# Antibody substitutions at the surface of ThiS

An aspartate is the lone charged residue on the otherwise largely nonpolar strands of this site on ThiS, a sulfur carrier protein from Actinomycetes. The binder is an antibody Fv. All structures, and the effect of every sequence change, come from computed predictions rather than measurements.

Target sequence: MSRMQLVVNAVTADVDDAATIADVVRDLAGIAEPRGVAVALNGAVVPKASWAETRPADGDTIDVLTAVQGG

Starting design: VH: QVQLVQSGAEVKKPGSSVKVSCKASGYIFSLFPISWVRQAPGQGLEYLGIISPLLDRANYNEKFKGRVTITADKSTSTAYMELSSLRSEDTAVYYCARLSMSRQPGYNRVDVWGQGTMVTVSS VL: DVVMTQSPLSLPVTLGQPASISCRSSQSLLRSDGKNSLYWFQQRPGQSPRRLIYEASNRASGVPDRFSGSGSGTDFTLKISRVEAEDVGVYYCMQDLKGHETFGQGTKLEIK

The two are predicted to dock like this:
């Protein structure tokens, strides 16, 4: 099973190389129902509607953020 | 006010361990990683590692391979750094810091540092 | 590891004059989003460090506009347009490109 390395909230993690943003939110961050959660991929916001179809590449940076703690 | 408050100074013998705490307040602890950095007397800053409380996952400076353990307790909003097999060279001030490593605009404008914890290792 | 090299390591400056500090990295710090993973910190005597510049050129909150950062890739510069007494301290560059922080050796700024 092929793996890739991502940087998620400043920490490296190995994931399936087919993982999507939706997988990262659910499986790495442990967020099942993400109310008020935003995600950026390499500094660009990924709309929630696109999470299931967006696949990061090896070495990509993901920020998982909350709208409540935007400052 | 965002604040990081560290545990007090420690005097340790070579071969023992030290565990420094870093209690966070004024923000949602789980959403921001905490870095640990030390500074030996008269010397520069040296990175030890970083933890994401959200992921419950830490990365370490390989120089300290196997001697540093960084953990987080979300229920108390406290991060910990434990350094084992202490040597005199480990005498330093140890800092925790929220450096807001997010690549989103605005998140990088503010950093918060703990007050530092002096760890002295002497025979 | 990404090695960060600062020069000079000691910088005596006349009050009111400009100061310039160089930082060179062993690898490019340019990210895919076009920004550099390069930061500048100030440590005043007896205090914890504080951020001055993030992403090579952006001032952190509360940092006076006499501080500016520039550069891209492997070569970066911190400038102080007019040095004031409170600027005494040690200045560090830092990179975090791959989730692993590396600091420069520090540049000690003193008023001569």
């Amino acid at each position: 099973m092929s793996r890739m390395q991502l940087v998620v909230n400043a920490v490296t993690a190995d994931v399936d190389d087919a993982a999507t943003i939706a997988d990262v939110v659910r499986d790495l961050a442990g967020i099942a129902e993400p109310r008020g959660v935003a995600v950026a991929l390499n500094g660009a916001v990924v709309p929630k509607a696109s999470w299931a179809e967006t696949r990061p590449a090896d070495g990509d940076t993901i920020d998982v953020l909350t709208a409540v703690q935007g400052g | 006010q965002v604040q990081l408050v560290q545990s007090g100074a420690e005097v340790k013998k070579p071969g023992s361990s030290v565990k420094v705490s870093c209690k966070a307040s004024g923000y949602i602890f789980s959403l921001f990683p905490i870095s640990w950095v030390r500074q030996a007397p008269g010397q520069g800053l040296e990175y030890l590692g970083i933890i994401s409380p959200l992921l419950d996952r830490a990365n370490y400076n390989e120089k300290f391979k196997g001697r540093v353990t960084i953990t987080a307790d979300k229920s108390t909003s406290t991060a910990y750094m434990e350094l084992s097999s202490l040597r005199s060279e480990d005498t330093a001030v140890y800092y925790c810091a929220r450096l807001s490593m997010s690549r989103q605009p605005g998140y990088n404008r503010v950093d918060v540092w703990g007050q530092g914890t002096m760890v002295t290792v002497s025979s | 590891d990404v090695v960060m090299t600062q020069s000079p390591l000691s910088l005596p400056v006349t009050l009111g004059q400009p100061a310039s500090i160089s930082c060179r990295s062993s690898q490019s710090l340019l990210r895919s989003d076009g920004k550099n993973s390069l930061y500048w910190f100030q440590q005043r005597p007896g205090q914890s460090p504080r951020r001055l510049i993030y992403e090579a050129s952006n001032r952190a909150s509360g940092v006076p506009d006499r501080f500016s950062g520039s550069g891209s890739g492997t070569d970066f510069t911190l400038k102080i347009s007019r040095v004031e007494a409170e600027d005494v301290g040690v200045y560090y560059c830092m990179q975090d490109l791959k989730g692993h922080e590396t600091f420069g050796q520090g540049t000690k700024l003193e008023i001569k």

Numbering is sequential along each chain. Antibody residues are marked heavy or light, and unmarked residues belong to the target, including that aspartate, Asp63.

1. Q: What happens to the starting design with leucine in place of heavy Arg103 and methionine in place of heavy Gln104? A: A large predicted gain, and both are carried forward. The leucine lies against Gly43, giving up arginine's Thr61 contact and backbone hydrogen bond to Asp63. Where glutamine met only Leu65, methionine also reaches Ala38, Val39 and Ala40, a nonpolar patch that probably suits its flexible, hydrophobic side chain.

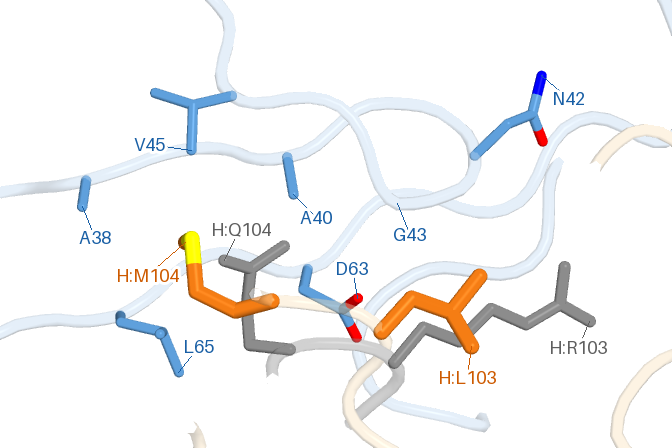
Heavy Leu103 and heavy Met104 (orange) replace the old side chains (gray) near target Ala38, Ala40, Gly43 and Leu65 (blue). Each close-up shows one of several predicted models, with close polar atoms joined by dashes; a bond that most other predictions lack is treated as absent in the text.

2. Q: What about serine in place of heavy Leu31, isoleucine in place of heavy Met104 and tryptophan in place of light Gly99? A: This mutant is expected to be a much weaker binder than the best design so far. The antibody shifts, losing leucine's packing against Leu65 and Thr66 and methionine's whole patch. Tryptophan meets Arg35, whereas glycine lay near Val7 and Ala10.

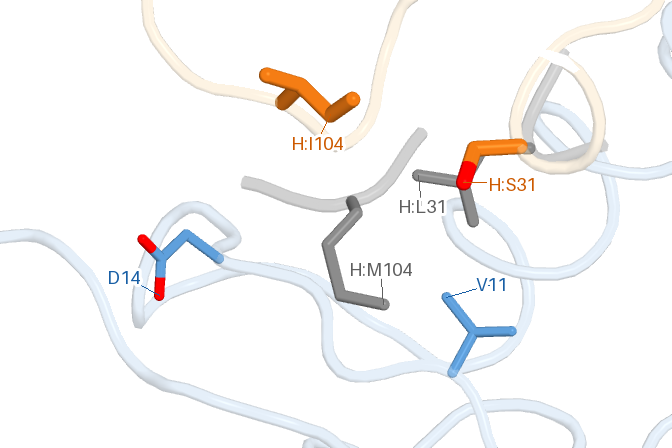
Heavy Ile104 and heavy Ser31 are shown with target Val11 and Asp14.

3. Q: How does the design fare with tyrosine in place of heavy Leu31, tryptophan in place of heavy Pro33 and aspartate in place of heavy Asn59? A: The predicted loss is large. The original residues touched Leu65, Thr66, Ala10 and Val11, and asparagine hydrogen-bonded to Thr12. Two bulky rings may crowd this surface, but the mutant cannot be placed reliably, so its contacts are unknown.

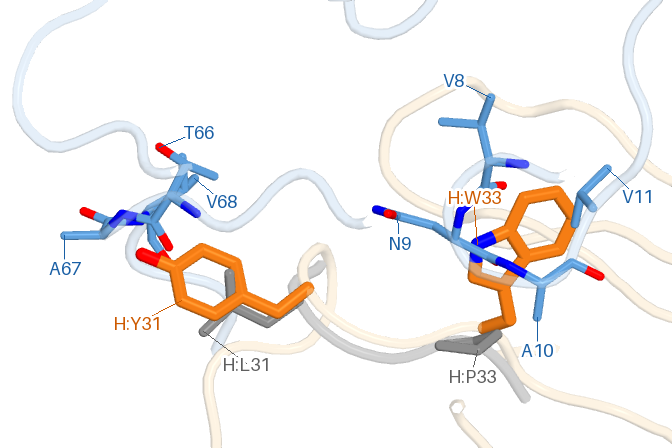
Heavy Tyr31 and heavy Trp33 are overlaid on the earlier design's pose near target Ala10, Val11 and Thr66.

4. Q: What follows from threonine in place of heavy Leu103 and glutamine in place of light Gly99? A: The pair is predicted to be very harmful. Threonine exchanges packing against Gly43 for a hydrogen bond to its backbone, and its own backbone bonds to Asp63. Glutamine finds no lasting partner where glycine grazed Val7 and Ala10. These contacts do not explain the loss.

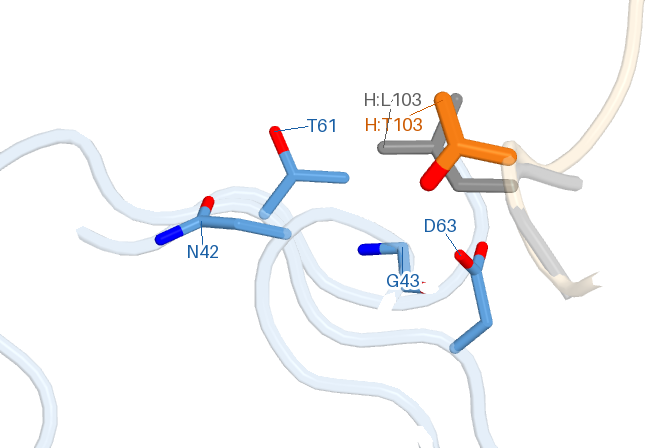
Heavy Thr103 is shown with target Asn42, Gly43, Thr61 and Asp63.

5. Q: What about valine in place of heavy Leu55 and isoleucine in place of heavy Asn59? A: This is a far poorer predicted binder, and it docks differently. Valine meets Val11 and Ala13 instead of leucine's Val8, Asn9 and Ala29. Isoleucine loses steady contact, plausibly because its side chain cannot reproduce asparagine's hydrogen bonds to Thr12.

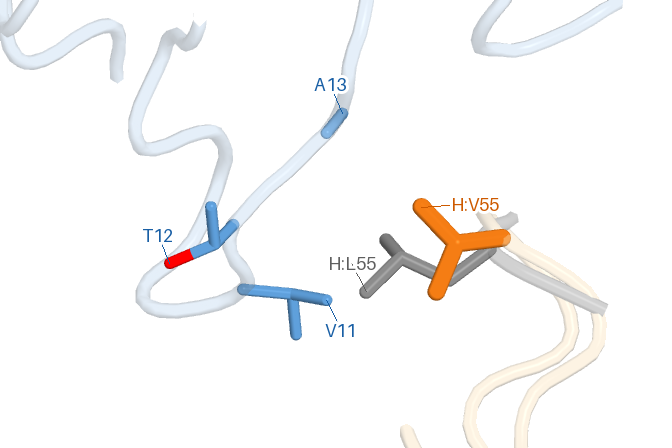
Heavy Val55 appears with target Val11, Thr12 and Ala13.

6. Q: What is the effect of proline in place of heavy Leu54 and histidine in place of light Ser32? A: A large predicted loss. Leucine rested against Ala29 and Val64, while proline only grazes Asn9 and Ala29, and its rigid ring may distort the loop. Histidine, like serine, makes only marginal contact. The antibody shifts, parting heavy Ile28 from Gln69 and heavy Leu55 from Asn9.

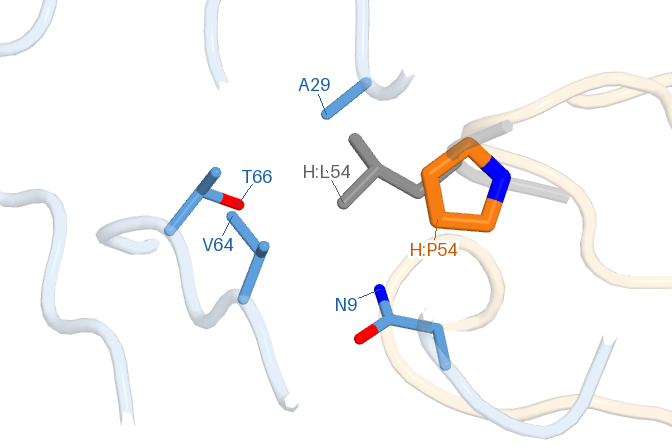
Heavy Pro54 is shown with target Asn9, Ala29, Val64 and Thr66.

7. Q: What happens with threonine in place of heavy Leu103, leucine in place of heavy Pro105 and tryptophan in place of heavy Tyr107? A: The set is predicted to be harmless but brings no gain and is not kept. Threonine leaves Gly43 and brushes Asp63, the new leucine brushes Leu65 instead of Val45, and tryptophan loses tyrosine's packing against Leu65. The lost contacts appear dispensable here.

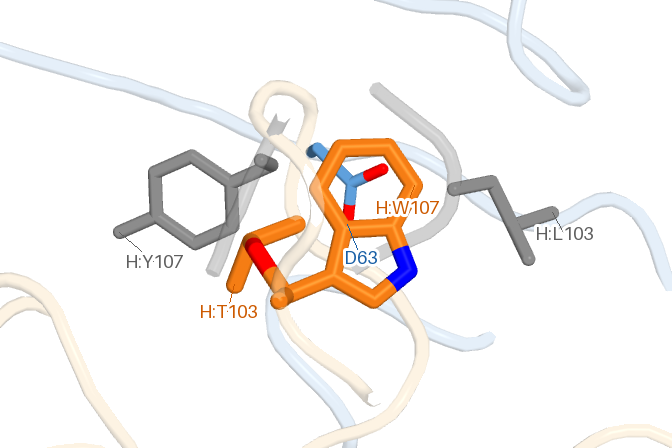
Heavy Thr103 and heavy Trp107 appear with target Asp63.

8. Q: How about threonine in place of heavy Ile28, serine in place of heavy Met101 and phenylalanine in place of heavy Ser102? A: Together they are predicted to be helpful, making this the best design so far. Phenylalanine covers Asn9, Asp63 and Leu65, perhaps filling space the old serine left empty. The new serine meets Ala10 where methionine had no partner, and threonine trades Gln69 for Val68. Heavy Met104 gains a backbone hydrogen bond to Asp63, while heavy Leu31 loses Thr66.

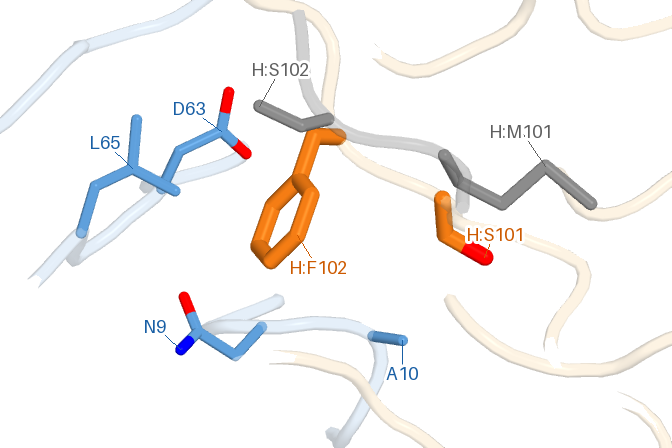
Heavy Phe102 and heavy Ser101 are shown with target Asn9, Ala10, Asp63 and Leu65.

9. Q: What follows from phenylalanine in place of heavy Leu103 and glycine in place of heavy Met104? A: A much weaker binder is expected. Glycine has no side chain to lay against Ala40 and Leu65. Phenylalanine moves onto that patch but abandons leucine's contacts with Asn42, Gly43 and Thr61, and both positions lose their backbone hydrogen bonds to Asp63.

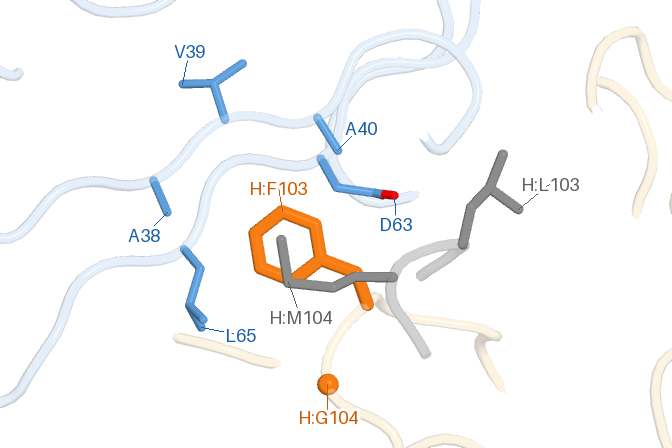
Heavy Phe103 and heavy Gly104 appear with target Ala38, Ala40, Asp63 and Leu65.

10. Q: What about asparagine in place of heavy Leu31, leucine in place of heavy Phe102 and asparagine in place of light Asp33? A: This is a better predicted binder, and all three are carried forward. Heavy Asn31 keeps the Leu65 contact and hydrogen-bonds to the backbone and side chain of Thr66, which leucine's side chain cannot do. Heavy Leu102 retains phenylalanine's partners, and light Asn33 turns a glancing contact into a hydrogen bond to the Asn42 backbone. Heavy Thr28 also reaches Gln69, and heavy Met104 regains Ala38 and Val39. Any of these may contribute.

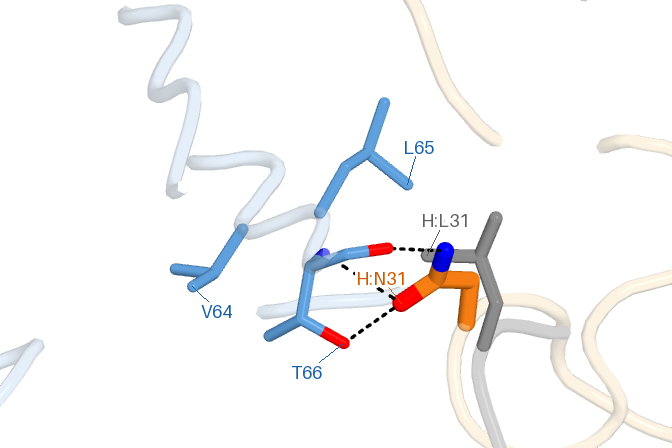
Heavy Asn31 is shown with target Val64, Leu65 and Thr66.

11. Q: What is the effect of threonine in place of heavy Ser30, asparagine in place of heavy Met104 and tyrosine in place of heavy Asn108? A: They are predicted to be harmful. The new asparagine loses methionine's contacts, probably being too short and polar for that patch. Threonine stays marginal and tyrosine finds no partner. As the antibody shifts, contacts with Gln69 and Asn42 lapse, and Asn9 passes from heavy Leu102 to heavy Pro33.

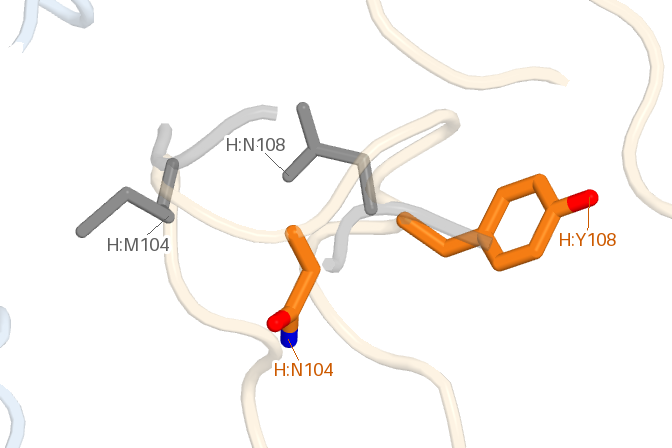
The substitutions to heavy Asn104 and heavy Tyr108 are shown close up.

12. Q: What happens with tryptophan in place of heavy Arg57, valine in place of heavy Ser101 and tryptophan in place of light Lys98? A: The result is a large predicted loss. Arginine's packing against Val11 and Ala13 disappears as the antibody docks differently, with the tryptophans on Ile31 and Ala32 and valine's backbone bonded to Asp27. The added bulk may not fit the earlier arrangement.

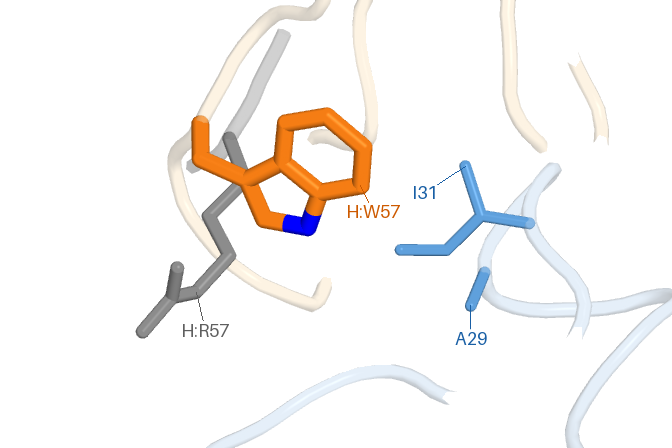
Heavy Trp57 appears with target Ala29 and Ile31.

13. Q: How about leucine in place of heavy Ile51, phenylalanine in place of heavy Leu103 and leucine in place of heavy Met104? A: The mutant is a poorer predicted binder. Heavy Leu51 still only grazes Val11, and phenylalanine keeps Thr61 and the backbone bond to Asp63. Heavy Leu104 retains only Leu65, suggesting that methionine's reach matters as well as its hydrophobicity. Packing against Gln69, Thr66 and Asn9 is lost elsewhere.

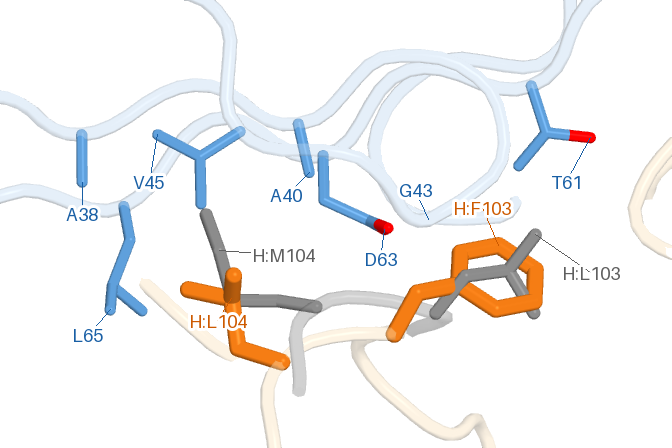
Heavy Leu104 and heavy Phe103 are shown with target Ala40, Gly43, Thr61, Asp63 and Leu65.

14. Q: What follows from threonine in place of heavy Asn31, glycine in place of heavy Met104 and aspartate in place of light Asn33? A: The combination is predicted to be very harmful. These positions lose their hydrogen bonds to Thr66, Asp63 and Asn42, along with methionine's packing. The antibody shifts, leaving threonine skimming Val11 and Leu28 and pulling heavy Leu103 from its partners.

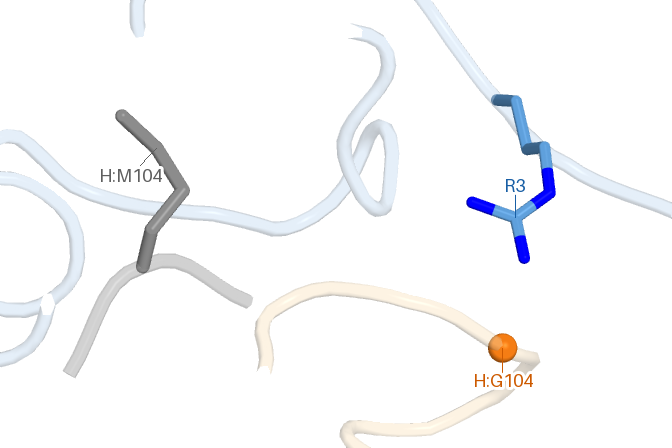
Heavy Gly104 appears with target Arg3.

15. Q: What about alanine in place of heavy Pro33 and threonine in place of heavy Leu103? A: Little change is predicted, and neither is kept. Alanine loosens proline's contact with Ala10. Threonine swaps packing against Asn42 and Thr61 for added hydrogen bonds to Asp63 and the Gly43 backbone, while light Asn33 loses its bond to Asn42. The gains and losses may cancel. Since mutant 7 also tolerates this threonine, light Gln99 is the likelier cause of mutant 4's loss.

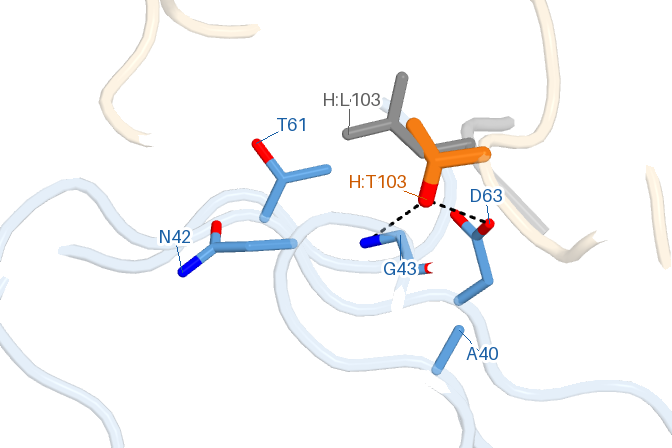
Heavy Thr103 is shown with target Asn42, Gly43, Thr61 and Asp63.

Mutant 10, which includes the changes from mutants 1 and 8 with heavy position 102 revised, is best overall. It is a far better predicted binder than the start, and its interface is modelled with confidence.

Final design: VH: QVQLVQSGAEVKKPGSSVKVSCKASGYTFSNFPISWVRQAPGQGLEYLGIISPLLDRANYNEKFKGRVTITADKSTSTAYMELSSLRSEDTAVYYCARLSSLLMPGYNRVDVWGQGTMVTVSS VL: DVVMTQSPLSLPVTLGQPASISCRSSQSLLRSNGKNSLYWFQQRPGQSPRRLIYEASNRASGVPDRFSGSGSGTDFTLKISRVEAEDVGVYYCMQDLKGHETFGQGTKLEIK

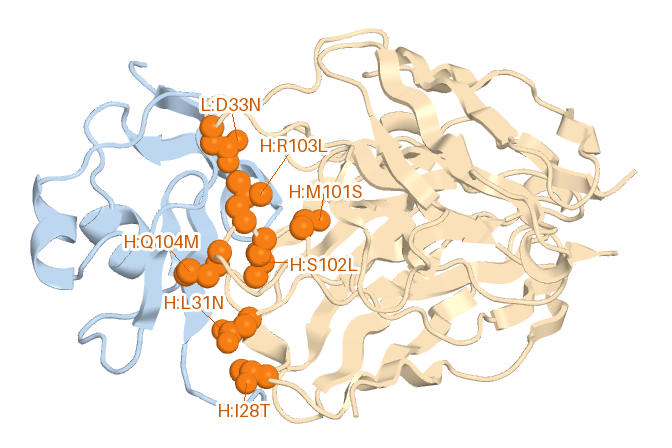
The final complex shows the target in pale blue, the binder in pale orange and side chains differing from the start as orange spheres.

What does this target want from a binder? No substitution is tested alone, so each preference is an inference. The predictions favor a hydrophobic heavy CDR3 loop whose backbone hydrogen-bonds to Asp63. Long, flexible heavy Met104 spans Ala38, Val39, Ala40 and Leu65, with leucine or phenylalanine alongside at heavy position 102. Heavy position 103 can take leucine or, in some combinations, threonine.

Around this core, they favor heavy Leu54 and heavy Leu55 against the helix at Ala29, heavy Arg57 across Val11 and Ala13, and amides facing polar groups: heavy Asn31 at Thr66, heavy Asn59 at Thr12 and light Asn33 at Asn42. They disfavor every mutant that replaces heavy Met104 or enlarges light Gly99, along with those that put proline at heavy position 54, tryptophan at heavy position 57, or aspartate or isoleucine at heavy position 59.